Engineer: The target is a site-specific integrase from Acinetobacter baumannii, possibly just one domain of it: MLDREILLKKWLDEYLLANKSNETIYTLKNSLNLFFEYTNLALEEIEASDIRTFIAYRAQNGVGVSPLKKNISAIRTFFHYLTKEKLI

The starting nanobody, numbered sequentially like the target, is: QWQLVESGGGLVQAGGSLRLSCTASGFTISKAALGWYRQTAGNEREWVAAINPNGNALYADSVKGRFTISRDNAKNTVYLQMNSLKPEDTAVYYCAANEKGRPGPEAPWDYWGQGTPVTVSS

Computed backbone of the complex, before any changes:
Amino acid sequence: MLDREILLKKWLDEYLLANKSNETIYTLKNSLNLFFEYTNLALEEIEASDIRTFIAYRAQNGVGVSPLKKNISAIRTFFHYLTKEKLI
Amino acid sequence: QWQLVESGGGLVQAGGSLRLSCTASGFTISKAALGWYRQTAGNEREWVAAINPNGNALYADSVKGRFTISRDNAKNTVYLQMNSLKPEDTAVYYCAANEKGRPGPEAPWDYWGQGTPVTVSS
């Protein structure tokens, strides 16, 4: 089973090494933590529809379009990283 | 044998409330997503609400603010609290479970109950 907290840290460390701002790193981390709090699905089992369902949940709880776009972008970028690095 | 059994349906006047229950046997709901659907004669089942294992709920626009889905893992039961009922809420209500914990309308539902009828009179 993949440890999602370890892999999240590994991904965020790439941004730190690339001198991205603390605000950027915090925003990415928060987006992924919200998603991990929402679902216990294993990383290798998550599908695009699971991301859409999470976003629908946040929209129903009053989250506006701009924060939702940031959530979607962060989550998709994380999974692209995992796939490109063959970590999933 | 796994089973889902709905209860709590009946006749109620518009503006009233009902609480539906759905109890699972033969499997535990703790890791499952649970949902409620409803169906009128001659129509497809309409998604109403769903709740994931972590307690996060999602609602159809037509019921949001009036209906509340909840789960009690210790009782192996999911509930639908229906408030401010309208005649258009009249339907047979079905509970469903997705054993992988996917609550969205796009997720496949593995198990279905037999339904409990709800009639809302004007």
């Amino acid at each position: 089973m993949l440890d999602r907290e370890i892999l999240l840290k590994k991904w965020l460390d790439e941004y730190l090494l690339a001198n991205k701002s603390n605000e950027t790193i915090y925003t990415l981390k928060n987006s992924l933590n919200l998603f991990f709090e929402y679902t216990n699905l294993a990383l290798e089992e998550i599908e695009a529809s699971d991301i859409r369902t999470f976003i629908a949940y946040r929209a129903q709880n009053g989250v506006g379009v701009s924060p939702l776009k940031k959530n979607i972008s962060a989550i998709r970028t994380f999974f692209h990283y995992l796939t490109k690095e063959k970590l999933i | 044998q796994w089973q889902l059994v709905e209860s709590g349906g009946g006749l109620v006047q518009a503006g009233g409330s009902l609480r539906l229950s759905c109890t699972a046997s033969g499997f535990t709901i703790s890791k499952a997503a649970l949902g409620w659907y409803r169906q009128t004669a001659g129509n497809e089942r309409e998604w109403v609400a769903a709740i994931n294992p972590n307690g996060n709920a999602l609602y159809a626009d037509s019921v949001k603010g009036r209906f509340t889905i909840s789960r009690d893992n210790a009782k192996n039961t999911v509930y639908l609290q229906m408030n401010s009922l309208k005649p258009e809420d009249t339907a047979v209500y079905y509970c469903a479970a997705n054993e992988k914990g996917r609550p969205g309308p796009e997720a496949p539902w593995d198990y279905w109950g037999q339904g409990t009828p709800v009639t809302v009179s004007s």

Analyst: Every binding outcome here comes from assessing a predicted structure, so both structures and outcomes are computed, not measured.

Engineer: If N52I/N56M/A57R in the binder's CDR2 were the only difference from the start, would binding remain the same?

Analyst: No, it is predicted to decrease. Binder N52 hydrogen-bonds to the backbone of target Y38, while binder N56 rests against target Y38 and Y57 and hydrogen-bonds to the latter. Isoleucine and methionine probably forfeit those bonds, but the mutant cannot be placed reliably, and no single swap can be blamed.

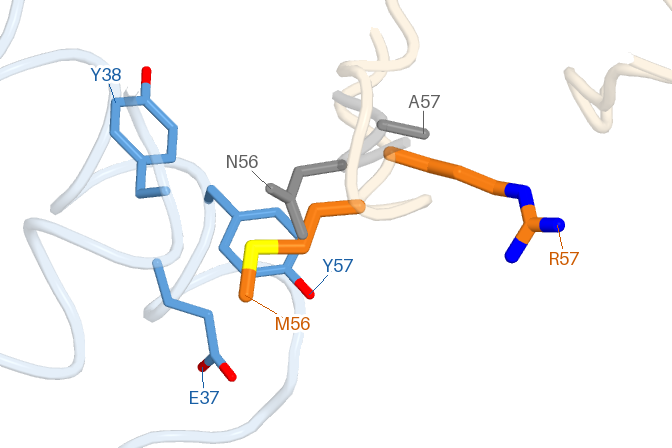
N56M and A57R near target E37, Y38 and Y57, with old side chains gray, new ones orange and target residues blue. Here and below, any dashes link polar atoms that lie close in one sampled model; a bond that most other predictions lack is treated as absent in the text.

Engineer: Does binding get worse or better with Y59T/R102T/G104L?

Analyst: Far worse, the predictions say. R102 in the binder's CDR3 lies against target L41, forms a salt bridge with D50 and hydrogen-bonds to the E45 backbone. Threonine has neither its reach nor its charge. That is a plausible cause, though the swaps come together and yield no trustworthy pose.

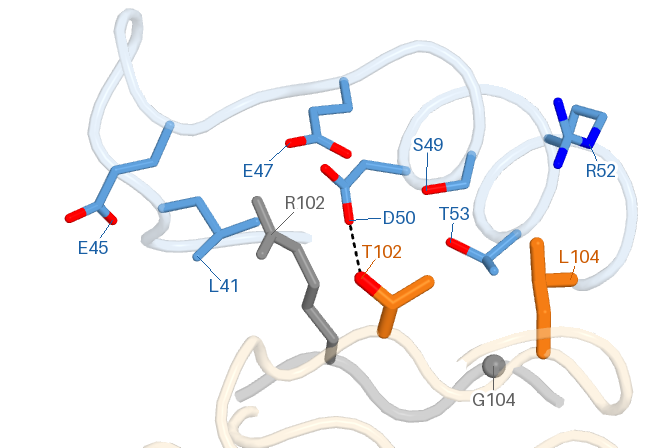
R102T and G104L, with target residues including L41, E45, D50 and T53.

Engineer: Rate A57L: helps, hurts, or neutral?

Analyst: It helps predicted binding, and this mutant becomes the parent for further swaps. Either side chain at this CDR2 position only grazes target Y57 and Q60. Nearby, binder N54 trades its bond to the target Y38 backbone for packing against that residue, and binder L58 leaves target A56. These shifts don't clearly explain the gain.

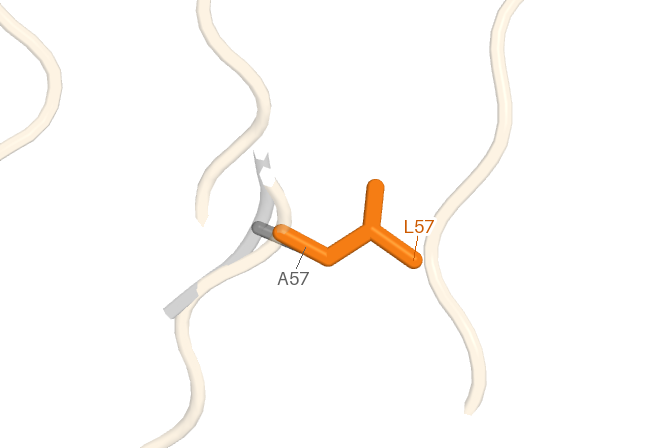
A57L, with no target residue near enough to draw.

Engineer: Would A32Y be a gain or a loss for binding?

Analyst: A predicted gain, so Y32 joins L57 in the parent. Neither alanine nor tyrosine at this CDR1 position keeps a steady contact with the target. The larger side chain might support the binder's own loops, but that is conjecture.

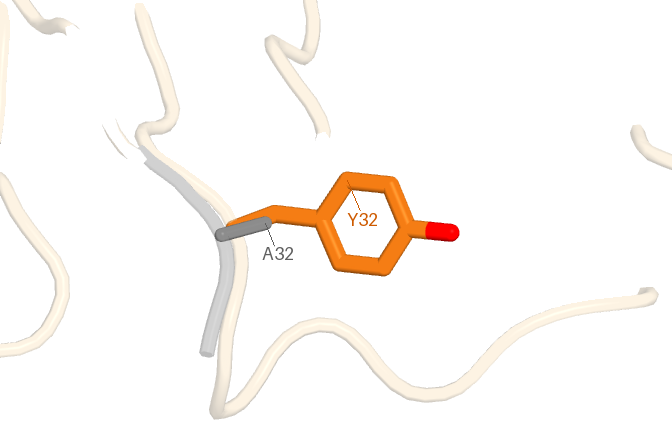
A32Y, with no target residue within drawing range.

Engineer: With N52Q as the only change to the parent, does binding stay the same?

Analyst: No, it is expected to fall sharply. Binder Q52 touches target Y38 but loses the hydrogen bond to its backbone. Binder N54 and N56 also stop packing against Y38, and N54 loses its bond to target N40. The amide is retained, so one extra methylene seems enough to upset a closely fitted CDR2.

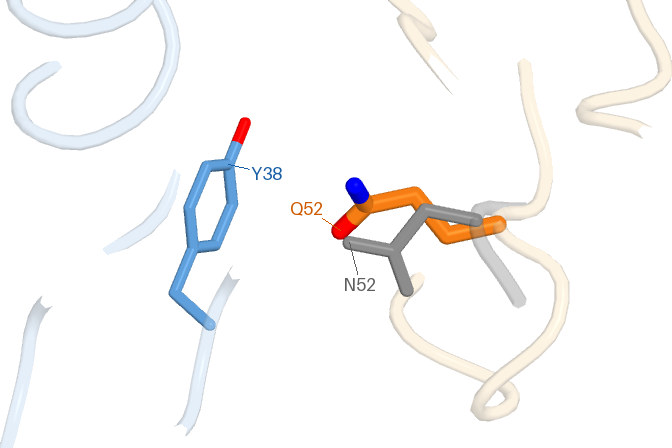
N52Q beside target Y38.

Engineer: Can you tell me whether binding gets worse or better with K100D?

Analyst: Much worse, by prediction. In the parent, K100 in CDR3 forms a salt bridge with target E45. Aspartate is shorter and negative, so it probably turns that attraction into repulsion. No dependable pose emerges to show where it sits.

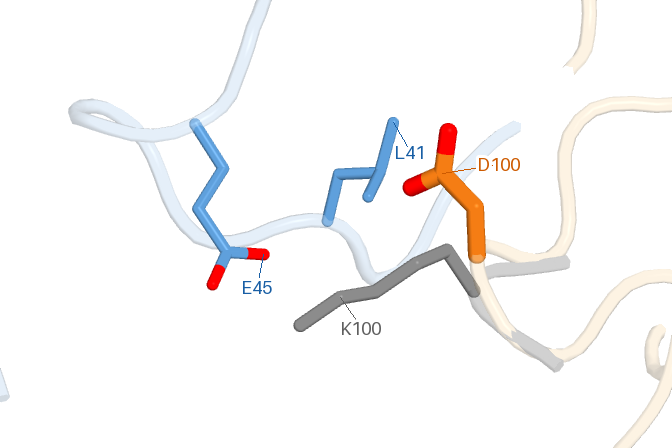
K100D laid onto the parent's pose, near target L41 and E45.

Engineer: How does G104R rate: helpful, harmful, or neutral?

Analyst: Very harmful to modelled binding. Binder G104 only brushes target T53. Arginine adds salt bridges to target E47 and D50, a hydrogen bond to S49, and packing against S49 and T53. However, binder E106 loses its contact with S49 and its salt bridge to target R52. The new contacts apparently fail to repay the cost of fitting arginine into CDR3.

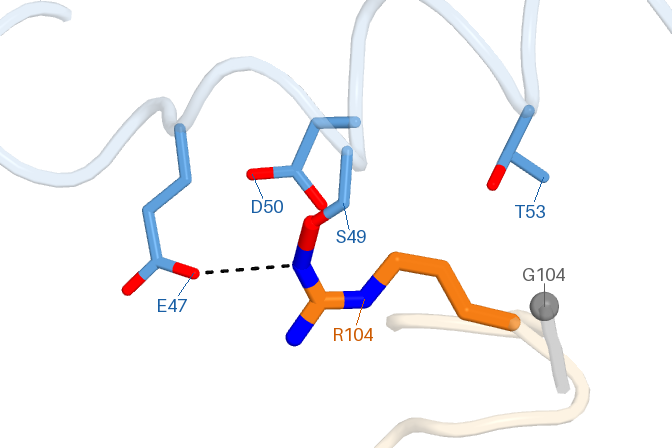
G104R among target E47, S49, D50 and T53.

Engineer: Is L58I a gain or a loss?

Analyst: A predicted loss. Both side chains at this CDR2 position sit against target Y57, so the contacts don't account for it. Isoleucine branches closer to the backbone and may fit the ring less comfortably.

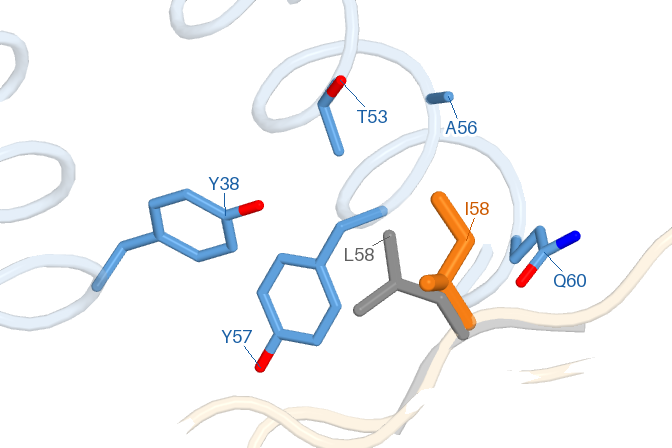
L58I with target Y38, T53, A56, Y57 and Q60.

Engineer: Would N54H/N56W/R102Y leave binding unchanged?

Analyst: No, computed binding drops steeply, with no reliable pose. In the parent, N54 hydrogen-bonds to target N40 and the E37 backbone, N56 bonds to target Y57, and R102 pairs with target D50. Bulky rings could disrupt both the CDR2 bonds and the CDR3 charge pairing, though their effects can't be separated here.

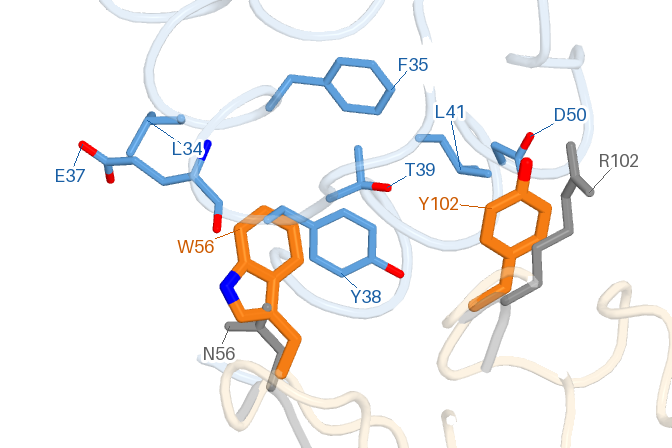
N56W and R102Y laid onto the parent's pose, with target residues including E37, Y38, L41 and D50.

Engineer: Is binding worse or better with P103W?

Analyst: Worse, as modelled. P103 in the binder's CDR3 rests on target T53. Tryptophan keeps that contact, reaches target Y38 and Y57, and hydrogen-bonds to Y38. Binder N56 exchanges its packing against Y38 for a bond to that residue's backbone, and binder L58 reaches target Q60. Proline's hold on the loop shape may be worth more than the added contacts.

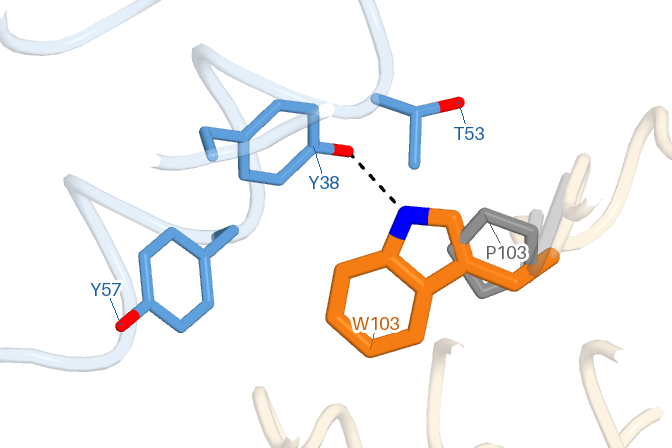
P103W with target Y38, T53 and Y57.

Engineer: Rate Y59T on its own: helps, hurts, or neutral?

Analyst: It hurts predicted binding. This CDR2 residue hydrogen-bonds to target Q60 through its own backbone, and threonine preserves that bond. Binder N56 even gains one to the target Y38 backbone. The contacts leave the decline unexplained.

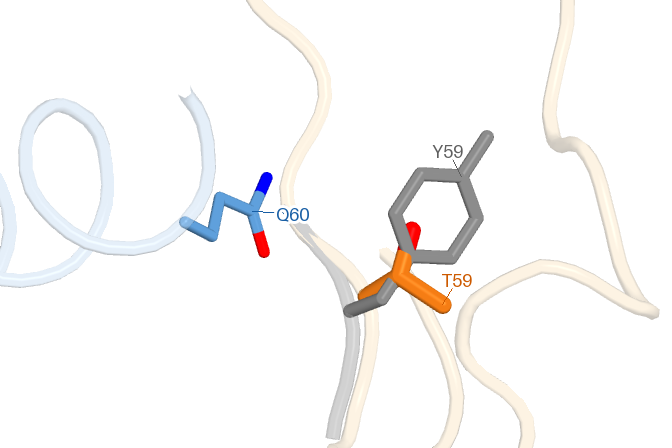
Y59T beside target Q60.

Engineer: Would N56I be a gain or a loss?

Analyst: Neither one: predicted binding is about the same, and the parent keeps N56. Isoleucine gives up the hydrogen bond to target Y57 but still lies against both Y38 and Y57, while binder N54 switches from packing against Y38 to bonding with its backbone. This suggests that covering the two target rings matters more than bonding to Y57.

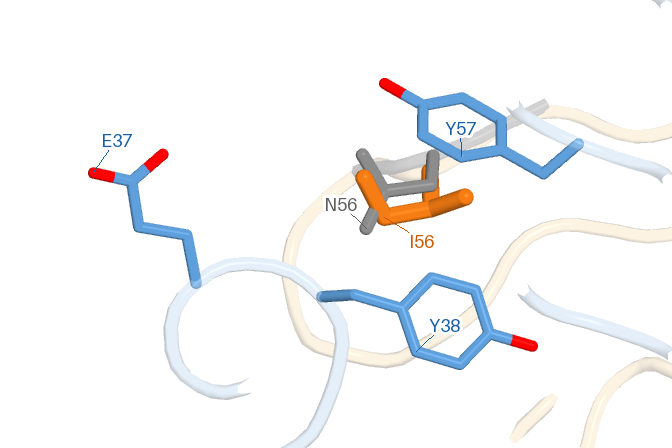
N56I near target E37, Y38 and Y57.

Engineer: If Y32V/N56Y/E99R were the only difference from the parent, would binding hold steady?

Analyst: No, it is predicted to increase, and all three swaps enter the parent. Binder Y56 lacks asparagine's bond to target Y57 but spreads across E37 as well as Y38 and Y57. Binder N54 again trades packing for a bond to the Y38 backbone. Binder positions 32 and 99 have no stable target contact before or after. Broader packing may help, as may a more positive CDR3 near an acidic surface, but no swap can take sole credit.

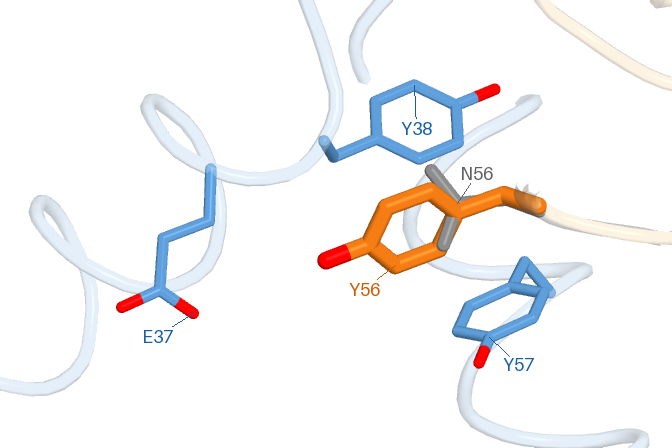
N56Y near target E37, Y38 and Y57.

Engineer: Does N54L make binding worse or better?

Analyst: Far worse, in the prediction. Binder N54 hydrogen-bonds to target N40 and the backbones of E37 and Y38, where a helix gives way to a loop. Leucine's side chain can make none of these bonds and simply leans on target T39, while binder Y56 loses touch with E37. This spot appears to need a small polar group.

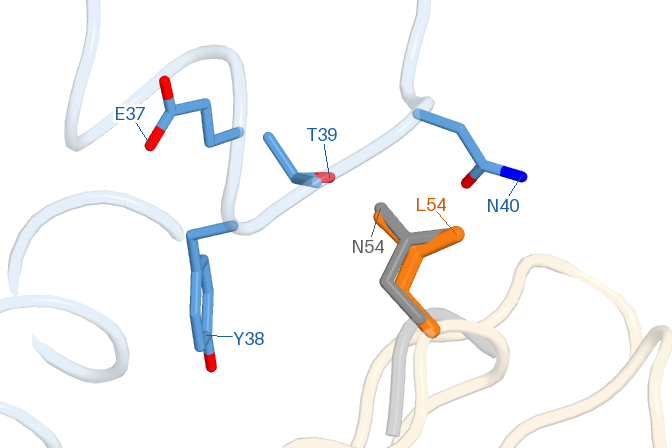
N54L with target E37, Y38, T39 and N40.

Engineer: Does going back to alanine with L57A help, hurt, or do nothing?

Analyst: It hurts computed binding badly. Binder L57 only skims target Y57, Q60 and N61, and alanine still skims the first two. Binder L58 gains contact with target A56, but binder K100 loses its salt bridge to target E45. Leucine may act indirectly, perhaps by influencing how the nanobody sits.

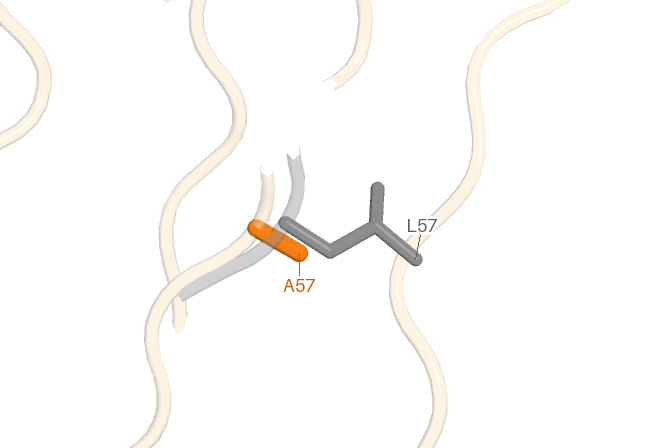
L57A, with no target residue close enough to show.

Engineer: Is G104E a gain or a loss for binding?

Analyst: Neither, as predicted, so the parent keeps glycine. Where glycine hardly meets target T53, glutamate packs against it and hydrogen-bonds to both S49 and T53. It also puts a negative charge near target D50. Binder R102 loses a salt bridge to target E47, and binder E106 loses target S49 and R52. Gains and costs seem to cancel.

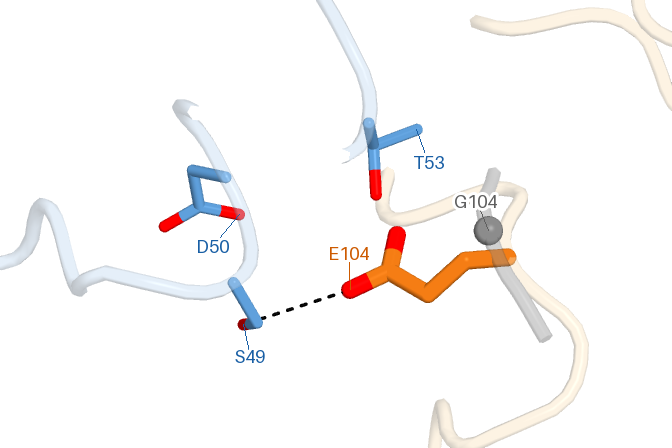
G104E beside target S49, D50 and T53.

Engineer: Would binding remain the same with L57F/R102N/G104H?

Analyst: No, a large decrease is predicted. Binder F57 stays at the fringe, and H104 settles against target T53. Binder N102 hydrogen-bonds to target S49, D50 and T53, but lacks arginine's salt bridges to E47 and D50 and its packing against L41. Binder K100 shifts its salt bridge from target E45 to E47 and picks up L41 and the E45 backbone. Losing arginine is a likely contributor, though it is never swapped alone.

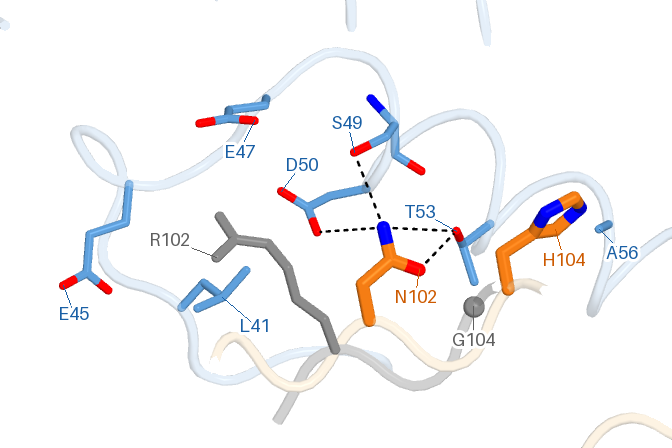
R102N and G104H, with target residues including L41, E47, S49, D50 and T53.

Engineer: Which design ranks best overall?

Analyst: The one carrying A32V/N56Y/A57L/E99R relative to the start. It is predicted to bind far better than the start, with a confidently modelled interface: QWQLVESGGGLVQAGGSLRLSCTASGFTISKVALGWYRQTAGNEREWVAAINPNGYLLYADSVKGRFTISRDNAKNTVYLQMNSLKPEDTAVYYCAANRKGRPGPEAPWDYWGQGTPVTVSS

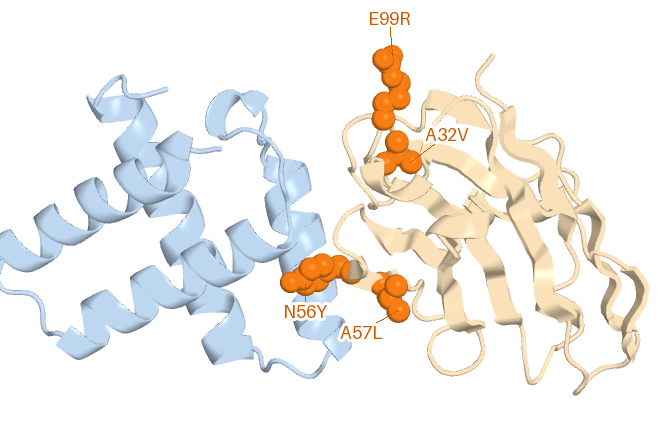
The whole final complex, with the target pale blue, the binder pale orange and side chains that differ from the start as orange spheres.

Engineer: What does this target want from a binder?

Analyst: The predictions favor a close fit in two areas. In CDR2, short asparagines at 52 and 54 bond to the target backbone around Y38, with N54 also reaching target N40. Binder position 56 needs to cover target Y38 and Y57 and accepts varied side chains, with tyrosine in the best design. Binder L58 lies against target T53 and Y57, while the binder's Y59 backbone and framework K64 meet target Q60.

In CDR3, they favor long, positive side chains facing the target's acidic patch: K100 for E45, and R102 for E47 and D50. Binder P103 rests on target T53, and binder E106 pairs with target R52. Binder L57 and Y59 are also preferred, for reasons the contacts don't settle.

On the binder, they argue against lengthening 52, making 54 hydrophobic, putting isoleucine at 58, reversing the charge at 100, or placing tryptophan at 103 or arginine at 104, even though those last two add contacts.